# Nanobody substitutions against an antibiotic biosynthesis monooxygenase

Target, an antibiotic biosynthesis monooxygenase from Roseobacteraceae: MHAVTVTFRARPNDATRFLAAIQRNAALSLLREPGCKRFDVCVAPDDPATVFLYELYVDEDAFELHKTTAHFKAFDAETRDWVTEKTVSRFTLTPQAEDVA

Starting nanobody, numbered sequentially: QVQLVESGGSLVQPGGSLRLSCAASGRTNSIGTTGWFRQAPGKEREFVAAIDSYDDYTNYADSAKGRFTLSRDNTKNTVYLQMNSLKPDDTAVYYCAASRNSVVSRNPGKYAYWGQGTQVTVSS

All structures and binding effects described here were computed, and none was measured.

## Round 1: Y54W and V104Y

The binder's Tyr54, in CDR2, hydrogen-bonded to target Glu60 and lay against Arg90, while Val104 in CDR3 made a backbone hydrogen bond with target Lys86. Enlarging both was computed to be strongly unfavorable. The variant could not be placed reliably on the target. Added bulk may have been the problem, at either position or both.

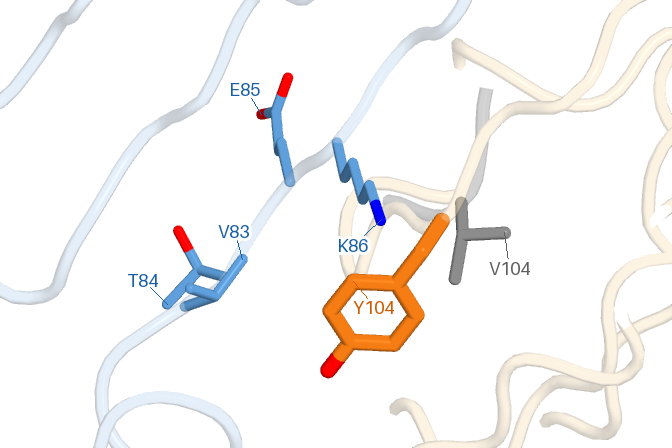
V104Y near target Val83 to Lys86, with the old side chain gray, the new one orange and target residues blue. The close-ups each come from a single predicted structure, whose polar contacts are dashed; the text counts only contacts that most of the models share.

## Round 2: Y57V and V104Q

The ring of binder Tyr57, in CDR2, rested against target Arg80 and Lys86, the backbone partner of Val104. This variant was expected to be a much weaker binder. It adopted a different pose, with Val57 touching only Arg80 and Gln104 making no lasting contact. Both links to Lys86 were gone, which probably mattered.

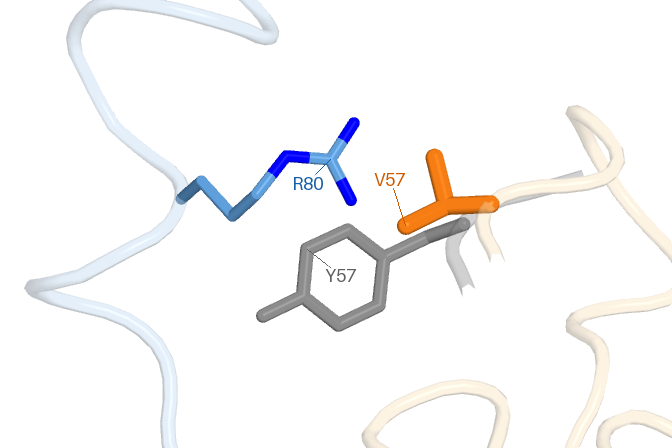
Y57V beside target Arg80, with the old binder overlaid on the new pose.

## Round 3: Y57D and V103Y

Here the Tyr57 substitution accompanied one at CDR3's Val103, which sat against target Glu85 and Thr87. The pair was computed to be highly unfavorable, and no dependable binding geometry emerged. Aspartate could in principle pair with Arg80 or Lys86 but lacks a ring's broad surface, while tyrosine may have crowded position 103.

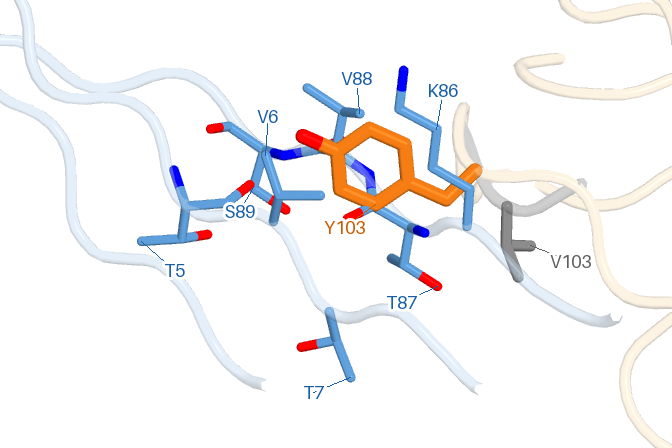
V103Y near target Thr5 to Thr7 and Lys86 to Ser89, with the variant overlaid on the earlier pose.

## Round 4: S105K

Ser105 in CDR3 nestled against target Glu85 and hydrogen-bonded to it. With lysine there, the nanobody was expected to be a far weaker binder. Lys105 bonded to the backbone of target Thr84 and formed no salt bridge with Glu85. The pose shifted: binder Tyr54 left Glu60 and Arg90 for Phe63 and Lys67, and binder Asp55 lost its salt bridge to Lys67. A long side chain apparently fitted poorly, despite its complementary charge.

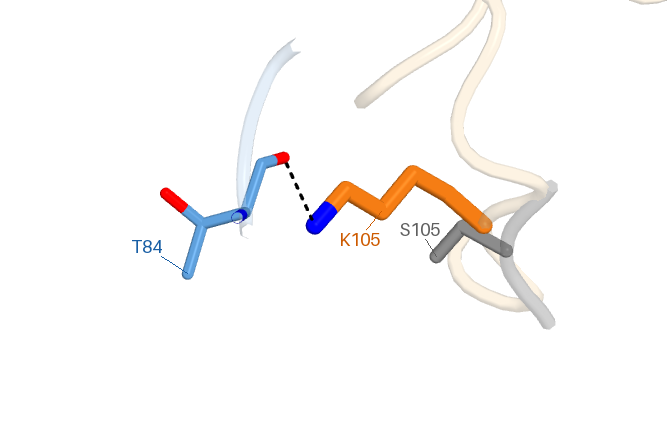
S105K beside target Thr84, with the old binder overlaid on the new pose.

## Round 5: Y57W

Tryptophan replaced the tyrosine that lay against target Arg80 and Lys86. The substitution was computed to be about neutral, so the parent sequence stayed. Trp57 kept both contacts, reached Val83 and hydrogen-bonded to Asp76. Either ring seemed able to cover the long arginine and lysine side chains, and the extra contacts brought no evident gain.

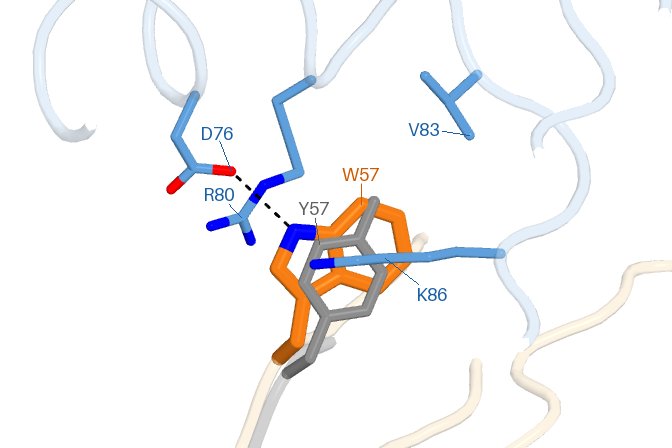
Y57W among target Asp76, Arg80, Val83 and Lys86.

## Round 6: D55E

Asp55 in CDR2 formed a salt bridge with Lys67 on a target helix. Lengthening it by one carbon was computed to be very unfavorable. Glu55 bridged both Lys67 and Arg90, but binder Tyr54 lost its hydrogen bond to Glu60, and binder Ser102 lost its backbone bond to Val88. Accommodating the longer side chain may have pulled CDR3 away from the target's strand.

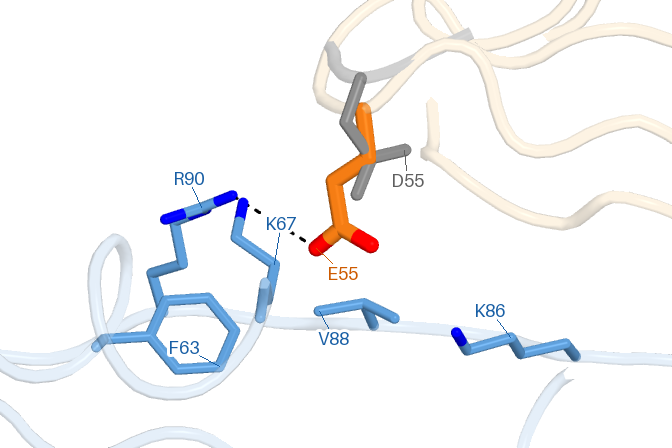
D55E with target Phe63, Lys67, Lys86, Val88 and Arg90.

## Round 7: S102E

Ser102 in CDR3 held target Val88 through a backbone hydrogen bond. The glutamate variant was expected to be a stronger binder and became the parent sequence. Glu102 preserved that bond, leaned against Val88 and formed a salt bridge with Arg90. Binder Asp55 also settled against Lys67, though near the similarly charged Glu64. The gain probably came from adding a charge pair while leaving the backbone pairing intact.

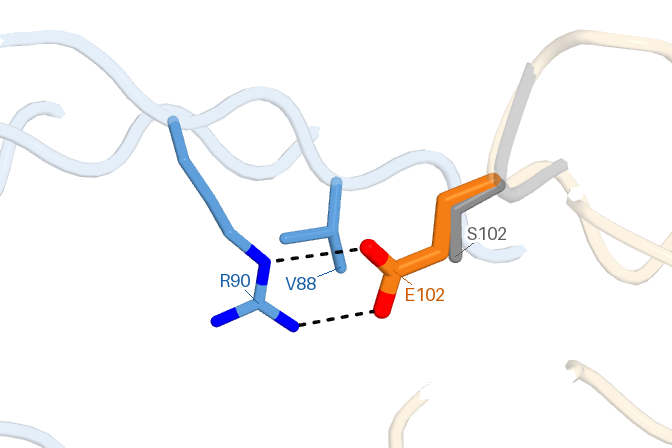
S102E beside target Val88 and Arg90.

## Round 8: Y57P and R106Y

Binder Tyr57 still covered target Arg80 and Lys86. Arg106 in CDR3 touched target Thr84 and bonded to its backbone, while sitting near the positive Arg11. Replacing both was computed to be strongly unfavorable. In a different pose, Pro57 had no persistent partner, and Tyr106 lay against Glu85 and Lys86, bonding to the latter's backbone. That suggests CDR3 had slipped along the strand, though either substitution could have caused it.

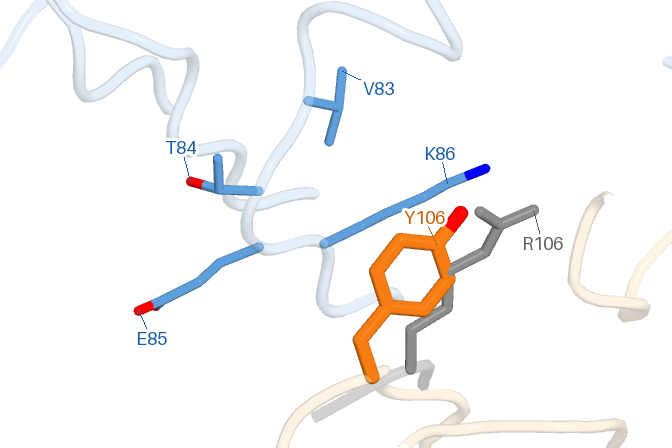
R106Y near target Val83 to Lys86, with the old binder overlaid on the new pose.

## Round 9: V103R

Arginine replaced the binder valine lying against target Glu85 and Thr87. A much weaker binder was expected, and its position on the target was uncertain. Although Glu85 offered an opposite charge, this spot probably suits a compact side chain, which would also fit the tyrosine result in round 3.

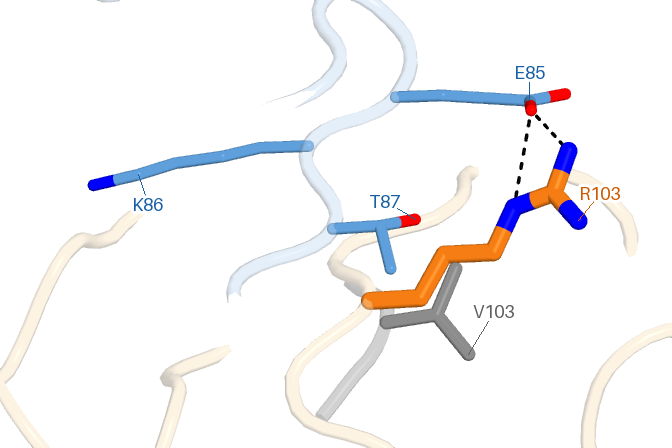
V103R near target Glu85, Lys86 and Thr87.

## Round 10: Y57I

Isoleucine took the place of the binder's ring against target Arg80 and Lys86. On its own, this substitution was computed to be highly unfavorable, leaving no trustworthy model of the complex. Since tryptophan had been tolerated, the site likely needed a broad aromatic face, and hydrophobicity alone was not enough.

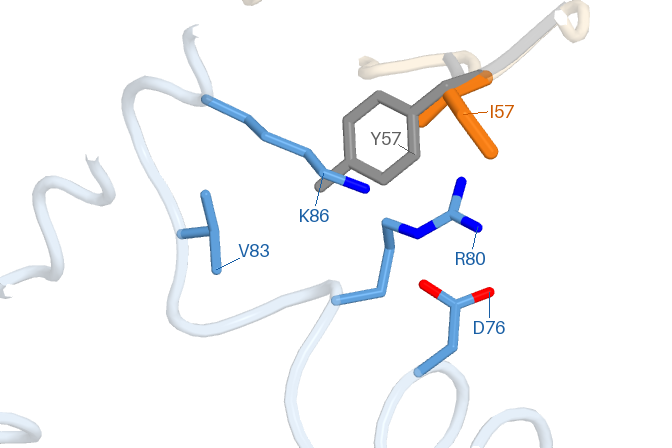
Y57I near target Asp76, Arg80, Val83 and Lys86, with the variant overlaid on the earlier pose.

## Round 11: V104P and S105A

Binder Val104 paired with the backbone of target Lys86, and Ser105 hydrogen-bonded to Glu85. The double variant was expected to be a far weaker binder and could not be docked with any certainty. Proline lacks a backbone NH and alanine lacks a hydroxyl, so each could have removed a hydrogen bond.

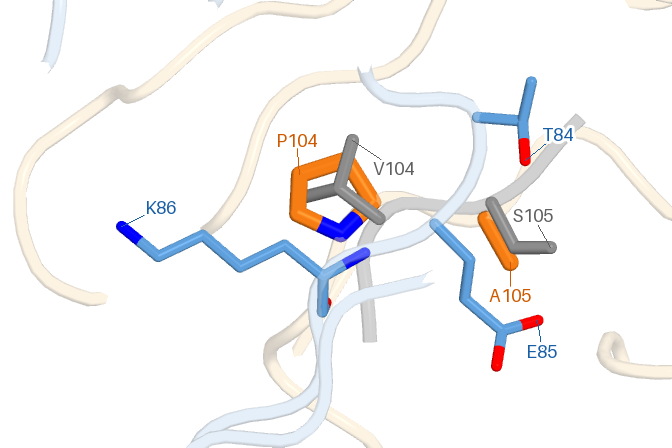
V104P and S105A near target Thr84 to Lys86, with the variant overlaid on the earlier pose.

## Round 12: T58D and K110Y

Thr58 in CDR2 bonded through its backbone to target Arg80, and Lys110 in CDR3 formed a salt bridge with target Glu85. Together the substitutions were computed to be very unfavorable. Asp58 kept the backbone bond and added a salt bridge to Arg80, but Tyr110 merely rested against Glu85, and binder Arg106 lost its backbone bond to Thr84. The CDR3 losses may have outweighed the new charge pair.

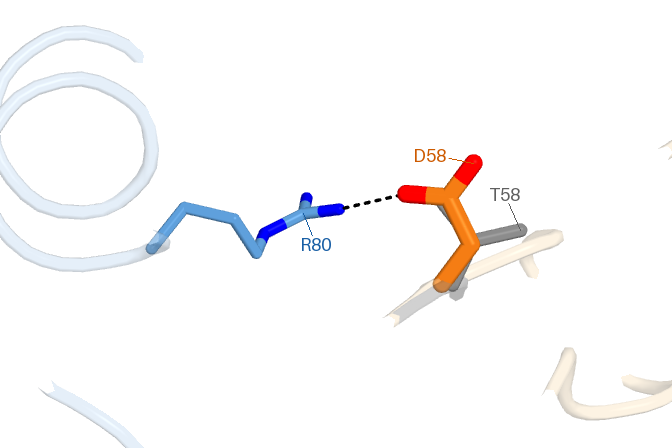
T58D beside target Arg80.

## Round 13: D55H

In the current parent sequence, binder Asp55 bridged target Lys67 and Arg90 while lying near Glu64. Histidine there was expected to make a much weaker binder, and no reliable pose was found. Lost charge could have contributed, but glutamate had also fared poorly, so size may have mattered too.

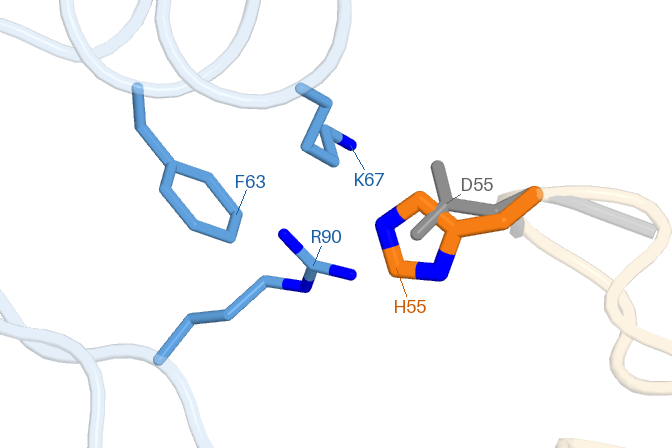
D55H near target Phe63, Lys67 and Arg90, with the variant overlaid on the earlier pose.

## Round 14: S53L and N101E

Neither Ser53 in CDR2 nor Asn101 in CDR3 touched the target consistently. Changing both was computed to be favorable, and the pair was carried into the parent sequence. Leu53 still had no regular partner, and Glu101 only grazed target Thr87. Binder Tyr54 lost contact with Arg90, while Asp55 eased away from Glu64 and Lys67. Less repulsion from Glu64 may have helped, but the contacts do not clearly explain the gain or assign it to either substitution.

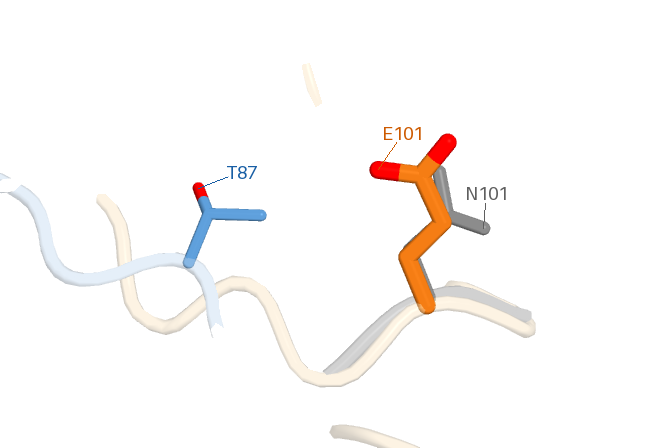
N101E beside target Thr87.

## Round 15: Y57E and S105D

Acidic residues replaced binder Tyr57, against target Arg80 and Lys86, and Ser105, bonded to target Glu85. The result was expected to be a far weaker binder, with no convincing placement on the target. Position 57 had lost its ring, and Asp105 would have faced another negative charge. Either might have been enough.

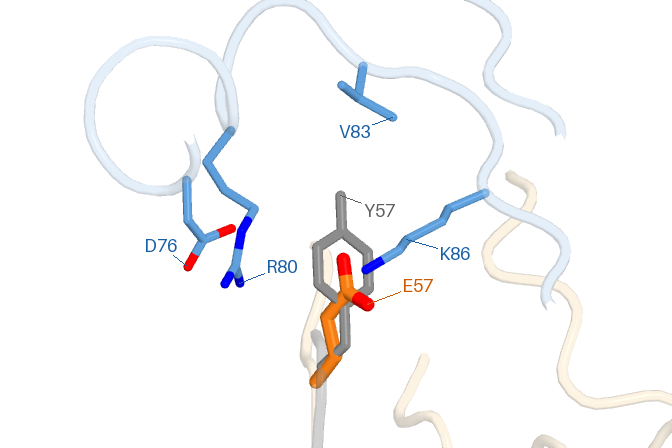
Y57E near target Asp76, Arg80, Val83 and Lys86, with the variant overlaid on the earlier pose.

## Round 16: D55Y and Y57W

Binder Asp55 now only brushed target Lys67 and Arg90, while Tyr57 retained its contacts with Arg80 and Lys86. This combination was computed to be strongly unfavorable. Tyr55 lay against Phe63 and hydrogen-bonded to Glu64 and Lys67, and Trp57 repeated its round 5 contacts. However, binder Arg106 lost its backbone bond to Thr84, and Lys110 lost its salt bridge to Glu85. Because Y57W alone had been neutral in an earlier parent, Tyr55 was the likelier cause.

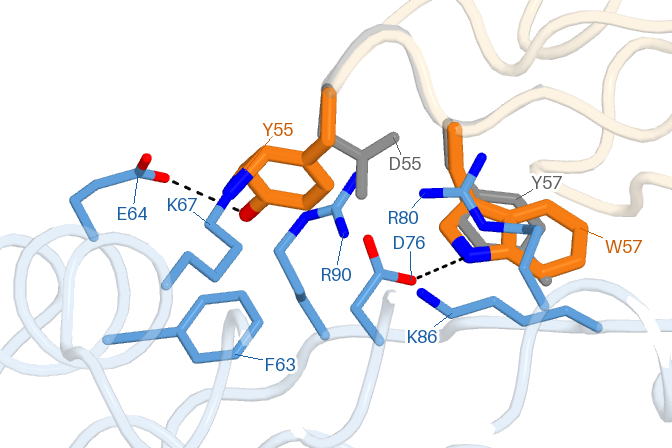
D55Y and Y57W with target Phe63, Glu64, Lys67, Asp76, Arg80, Lys86 and Arg90.

## The resulting design

The best design carried S53L, N101E and S102E. It had a confidently modelled interface and was expected to be a much stronger binder than the starting nanobody.

Final sequence: QVQLVESGGSLVQPGGSLRLSCAASGRTNSIGTTGWFRQAPGKEREFVAAIDLYDDYTNYADSAKGRFTLSRDNTKNTVYLQMNSLKPDDTAVYYCAASREEVVSRNPGKYAYWGQGTQVTVSS

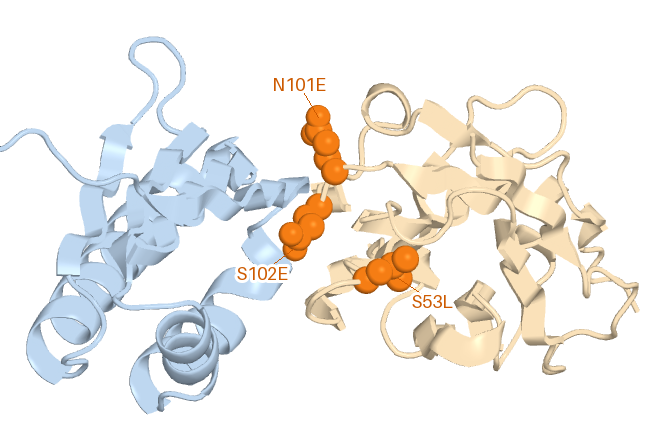
The whole final complex, with the target pale blue, the binder pale orange and side chains that differ from the start as orange spheres.

## What this target wants from a binder

The predictions favored a CDR3 paired along the target's strand, with backbone bonds from binder positions 102, 104 and 106 to Val88, Lys86 and Thr84. Around that pairing, they favored glutamate at 102 to reach target Arg90, compact valine at 103, and small, polar serine at 105. Binder Lys110 supplied a salt bridge to Glu85, though its value was never tested alone.

In CDR2, the models preferred an aromatic ring at 57 against target Arg80 and Lys86, and the short aspartate at 55. Binder Thr58 and Asn59 added hydrogen bonds to target Arg80 and Val83, and framework Asp62 and Lys65 formed salt bridges with target Arg11 and Asp81. Leu53 and Glu101 were favored as a pair, for unclear reasons.

The predictions argued against nonaromatic residues at 57, larger residues at 55, and long, positive side chains at 103 or 105. New contacts did not pay off when CDR3's backbone pairing with the strand was disturbed.